# A minibinder against peptidase inhibitor I78

The target was peptidase inhibitor I78, a small protein. Its binding site spanned a helical segment, neighbouring strands and a loop region, where numerous arginines lay among small nonpolar patches.

Target sequence: MMHRSLTVLLLAIGVSACATMQPPPEPAGPCAVTEPVKMRWAGAKFKLRDRDAVRHDAQARIARVLRPGDPATMDFRPERLNIMVDDFGQITDLTCG

Starting binder, 84 residues: DKEFKFYKFKREFLKFALSKYPEKYHPAVEDFLIDLEYIIVEKNEEPSPALMWSVLKEKYPELYKVLEGDMKKFEELFIKYMLQ

Here is the predicted structure of the unmutated complex.
Amino acid sequence: MMHRSLTVLLLAIGVSACATMQPPPEPAGPCAVTEPVKMRWAGAKFKLRDRDAVRHDAQARIARVLRPGDPATMDFRPERLNIMVDDFGQITDLTCG
Amino acid sequence: DKEFKFYKFKREFLKFALSKYPEKYHPAVEDFLIDLEYIIVEKNEEPSPALMWSVLKEKYPELYKVLEGDMKKFEELFIKYMLQ
């Protein structure tokens, strides 16, 4: 009984402030790969769950992951981040286009 | 590993679709595969051909109308790489 009052308040505050915080506004571009963005991700082991974080850091509307020999569209999209990943799963480059 | 299975599926999907359909559809194919990857791998939804078609039909209706002519091929790719 006693845990309901304080625990509910803490959970509600936590949910509102930490757990249920709305994501930042979606970036629309143009994509920008700044030196801090490169420093954060260069050589990092890429996991798909990281795609949105890298995309947001680069202010890109979309992001694609490219590995050696992947088929890819040949267009240029200024709002698109290209996350280059090697055969070992490490980020080798970040480019816009 | 669902992420690796999707990567192989995506490669074959792109190889077929980029060679078969006009370039005007290619950005939508890319966007669709990015969304589908998020749903199946990141959100951990159960992979099925029905899920693939429902995402395509709901979010990319013009692309859906183009790709449905090759439904058998796309389902074969999905079954081969995602479900086996």

All structures and outcomes here were computed rather than measured, so real binding may differ.

Binder helix 1 lay along the target loop from R67 to T73. Helix 2 presented acidic residues to target R51, R64, R77 and R80 and reached target L48 and R49. Each variant was made from, and compared with, the parent sequence, meaning the best design up to that point.

## The P71 loop and the target's arginines

L14E, in helix 1, sharply decreased predicted affinity. Leucine had rested against target P71, whereas the glutamate variant could not be placed reliably on the target. A proline ring offers a carboxylate no polar partner, which probably made this a poor place for a charge.

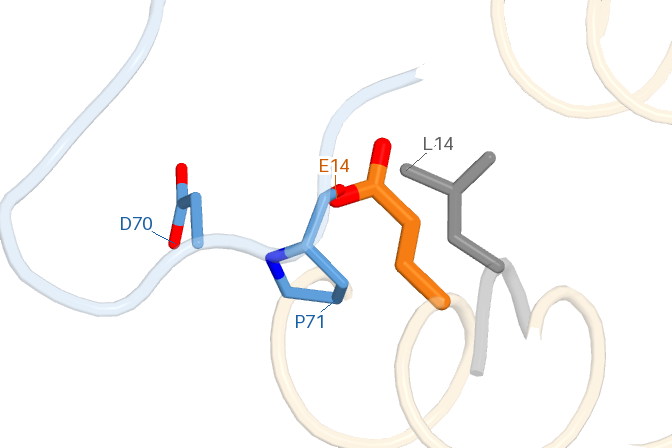
L14E beside target D70 and P71, with the old side chain in gray, the new one in orange and target residues in blue. Only one of the repeated predictions is pictured each time, with dashes for its possible hydrogen bonds; the description keeps to bonds found in a majority of the models.

E30M, in helix 2, was predicted to be strongly deleterious. The glutamate had formed salt bridges with target R64, R77 and R80, and with methionine no dependable binding mode emerged. Methionine has a similar reach but no charge, suggesting that filling the space was not enough.

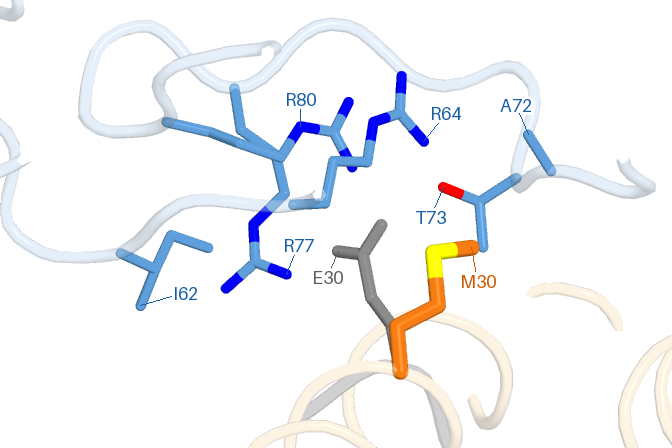
E30M laid onto the parent's pose, with target I62, R64, A72, T73, R77 and R80.

With Y38Q, further along helix 2, the modelled interface improved, and the mutation entered the parent sequence. Both tyrosine and glutamine only grazed target R51 and D52, so direct contacts did not explain the gain. Nearby, binder E42 exchanged its packing and backbone hydrogen bond with target R49 for a salt bridge to R51, which may have contributed.

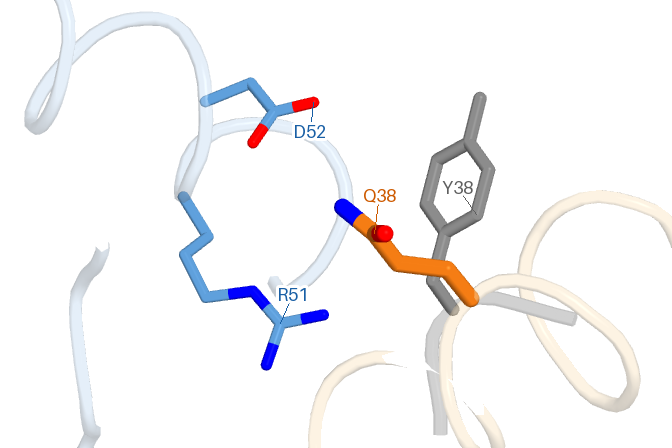
Y38Q next to target R51 and D52.

E30A ranked far worse than the new parent. Alanine could not replace the salt bridges to target R64, R77 and R80, and the binder's placement became uncertain. As with methionine, the arginine cluster had presumably lost an important countercharge.

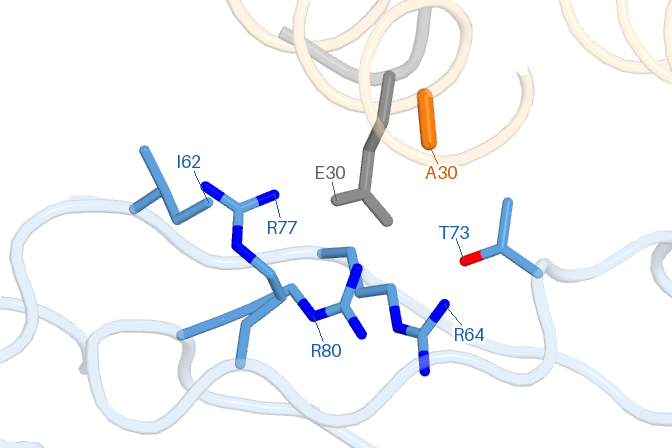
E30A among target I62, R64, T73, R77 and R80.

At the adjacent binder position, D31V was predicted to be very harmful. Aspartate had paired with target R61 and R77, while valine yielded no convincing complex. This stretch of helix 2 appeared to need negative charge at position 31 as well as 30.

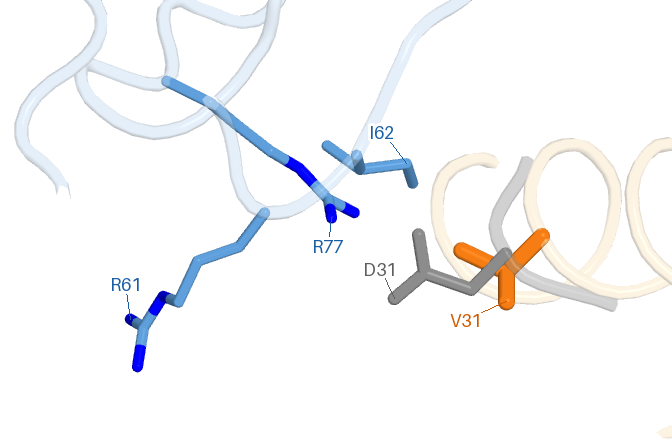
D31V with target R61, I62 and R77.

E30D decreased predicted affinity, though less severely than the uncharged replacements. Aspartate kept the salt bridge to target R80 and lay against T73, but the bridges to R64 and R77 were gone. Being one methylene shorter, it probably could not carry the charge far enough into the cluster.

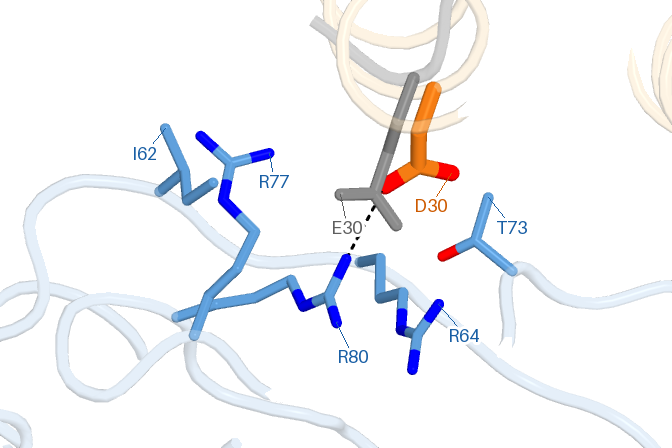
E30D facing target R64, T73, R77 and R80.

## The loop edge and the face of helix 2

L18F, in helix 1, was predicted to be beneficial and was carried forward. Leucine had touched target A72 and T73, whereas phenylalanine covered P71 and A72. Aromatic rings often stack well on proline, a plausible source of the gain.

Other contacts shifted too. Binder P27 settled against target T73, and binder E3 and E30 gained hydrogen bonds to the backbones of target L48 and T73, respectively. E30 gave up its salt bridge to R77 and its packing against R80.

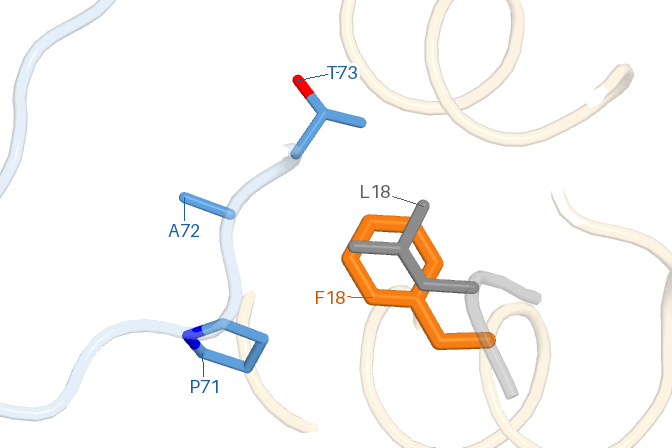
L18F along target P71, A72 and T73.

The modelled interface deteriorated greatly with I34F, in the middle of helix 2. Isoleucine had leaned on the target strand residue R64, and phenylalanine left the binder without a well-defined position. The larger, rigid ring may not have fitted between helix and strand.

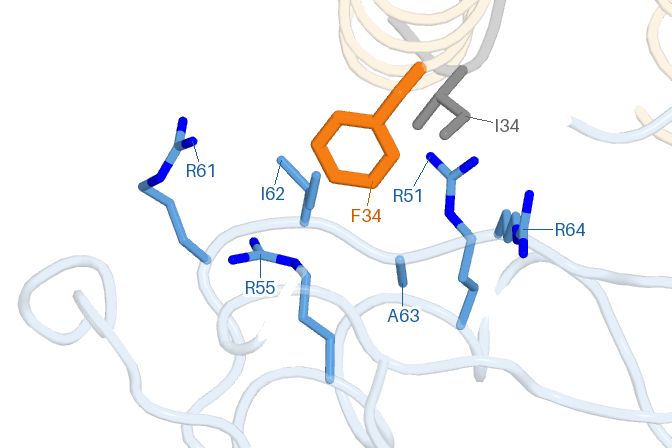
I34F with target R51, R55 and R61 through R64.

E42R, toward the end of helix 2, caused a large decrease in predicted affinity. Glutamate had contacted target L48 and bridged to R51, although it also sat near the acidic D52. Arginine gave no trustworthy arrangement of the chains, possibly because target R49 and R51 repelled the added positive charge.

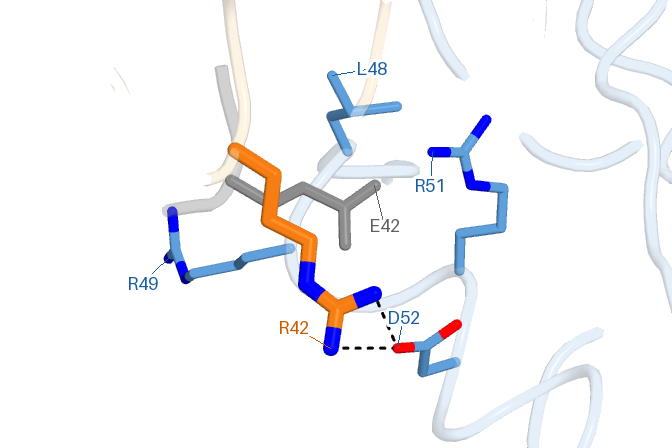
E42R near target L48, R49, R51 and D52.

D31E ranked worse than the parent sequence. Glutamate preserved the aspartate's contact with target I62 and salt bridge to R77, and added a bridge to R61. Elsewhere, binder F18 reached target T73, while binder E3 lost its hydrogen bond to the L48 backbone. These changes did not clearly account for the decline, though the longer side chain may have been costlier to hold in place.

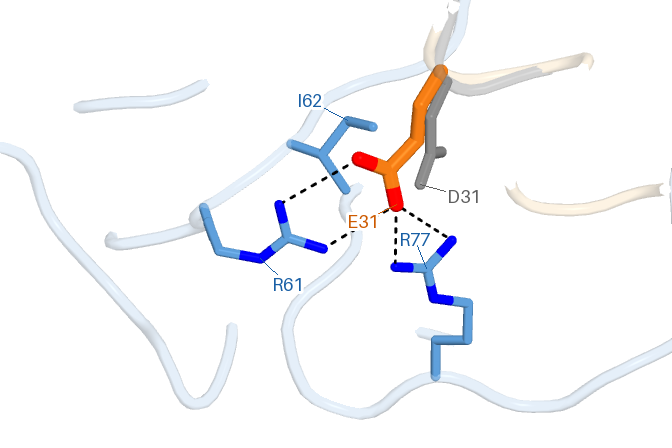
D31E beside target R61, I62 and R77.

I34N was predicted to be highly deleterious. Packing against target R64 gave way to a hydrogen bond with R51, and binder K15 came into contact with target P71. The new interactions apparently could not make up for the nonpolar surface that isoleucine had laid against the strand.

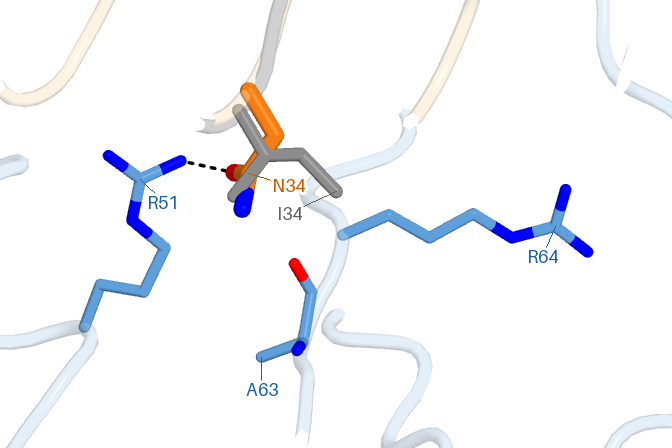
I34N with target R51, A63 and R64.

I34D also ranked far worse. Aspartate lost the packing on target R64 and merely brushed R51, A63 and R64, forming no salt bridge despite the nearby arginines. Binder Y7 also stopped packing against target D70, while binder E30 met A72. Together, the variants at position 34 suggested a need for a medium-sized aliphatic side chain.

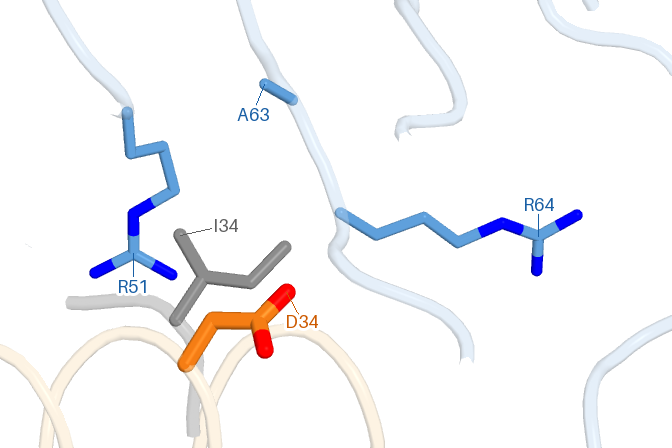
I34D opposite target R51, A63 and R64.

## Helix 1 beside target R67, D70 and P71

Predicted affinity decreased steeply with L14D. Aspartate still sat against target P71, as leucine had, and binder K10 was no longer close to the like-charged target R67, so the contacts alone offered little explanation. As with L14E, the likely cost was drawing a carboxylate out of water onto a nonpolar ring.

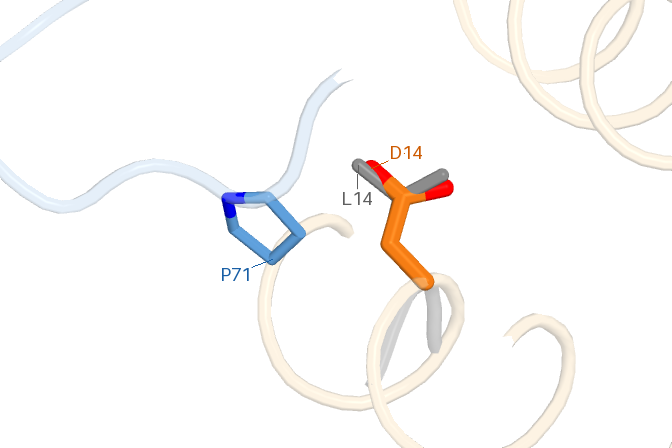
L14D against target P71.

K10R, a turn earlier in helix 1, was predicted to be harmful. Lysine had been near the positive charge of target R67, whereas arginine formed a salt bridge with D70, and binder K15 gained contact with P71. However, binder Y7 lost both its hydrogen bond and its packing with D70. The new bridge may have displaced a more valuable interaction.

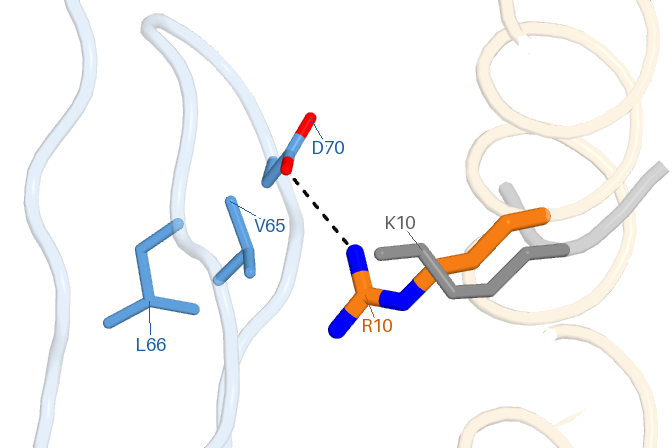
K10R near target V65, L66 and D70.

## The L48 patch and the R64/R80 cluster

E42L increased predicted affinity and joined the parent sequence. Glutamate had touched target L48 and bridged to R51 while lying close to D52. Leucine packed against both L48 and R49, and binder Q38 now hydrogen-bonded to R51. Binder E3 lost its hydrogen bond to the L48 backbone, and binder K10 no longer approached target R67. Broader nonpolar contact and less charge repulsion probably outweighed the lost salt bridge.

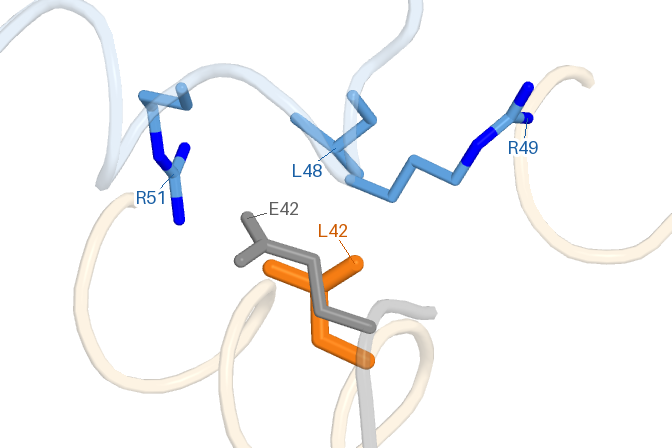
E42L beside target L48, R49 and R51.

With E30Y, the modelled interface deteriorated severely. Glutamate had bridged to target R64 and R80 and hydrogen-bonded to the side chain and backbone of T73. Tyrosine instead lay against R64, L66 and T73 and bonded to the P71 backbone. Binder E3 and K10 gained hydrogen bonds to the target backbone, but Y7 lost its hold on target D70, and F18 shifted from A72 to T73. Again, other contacts seemed unable to substitute for the charge at position 30.

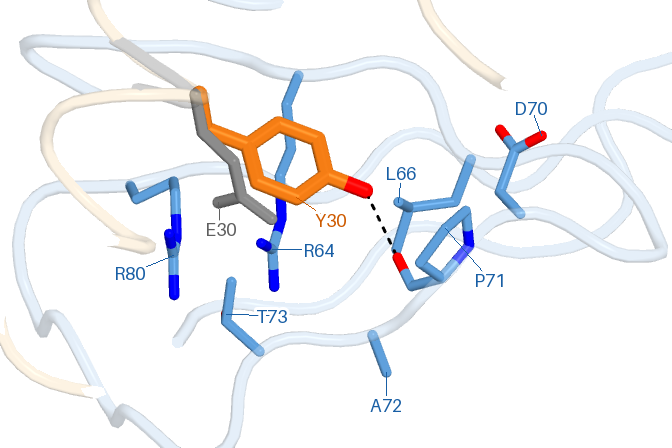
E30Y among target R64, L66, P71, T73 and R80.

## The whole interface

The best design carried L18F/Y38Q/E42L. It ranked far better than the starting binder, and its interface was predicted with confidence.

Final sequence: DKEFKFYKFKREFLKFAFSKYPEKYHPAVEDFLIDLEQIIVLKNEEPSPALMWSVLKEKYPELYKVLEGDMKKFEELFIKYMLQ

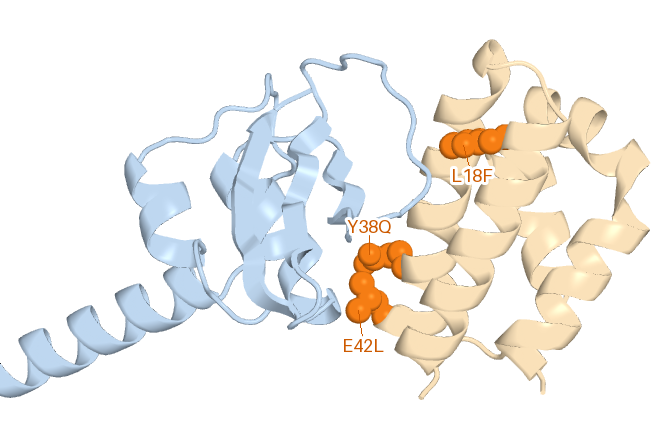
The final complex, with the target in pale blue, the binder in pale orange and the side chains of L18F/Y38Q/E42L as orange spheres.

The predictions favored acids of the proper length opposite the target's arginines: binder E30 for R64 and R80, and binder D31 for R77. They also favored nonpolar side chains matched to each surface, with binder L14 and F18 on the P71 loop, I34 against target I62 and R64, and L42 on target L48 and R49. Glutamine was preferred to tyrosine at position 38, near target R51, and lysine to arginine at position 10. Binder Y7 on target R67 and D70, E37 on R51 and V41 on L48 also formed part of the interface, although these positions were never varied.

By the same predictions, the changes to avoid were removing or resizing the acids at binder positions 30 and 31, placing an acid at 14, putting a polar or bulky aromatic residue at 34, and introducing a positive charge at 42. An added salt bridge or hydrogen bond did not by itself make a variant rank better, and had to be weighed against the contacts it displaced.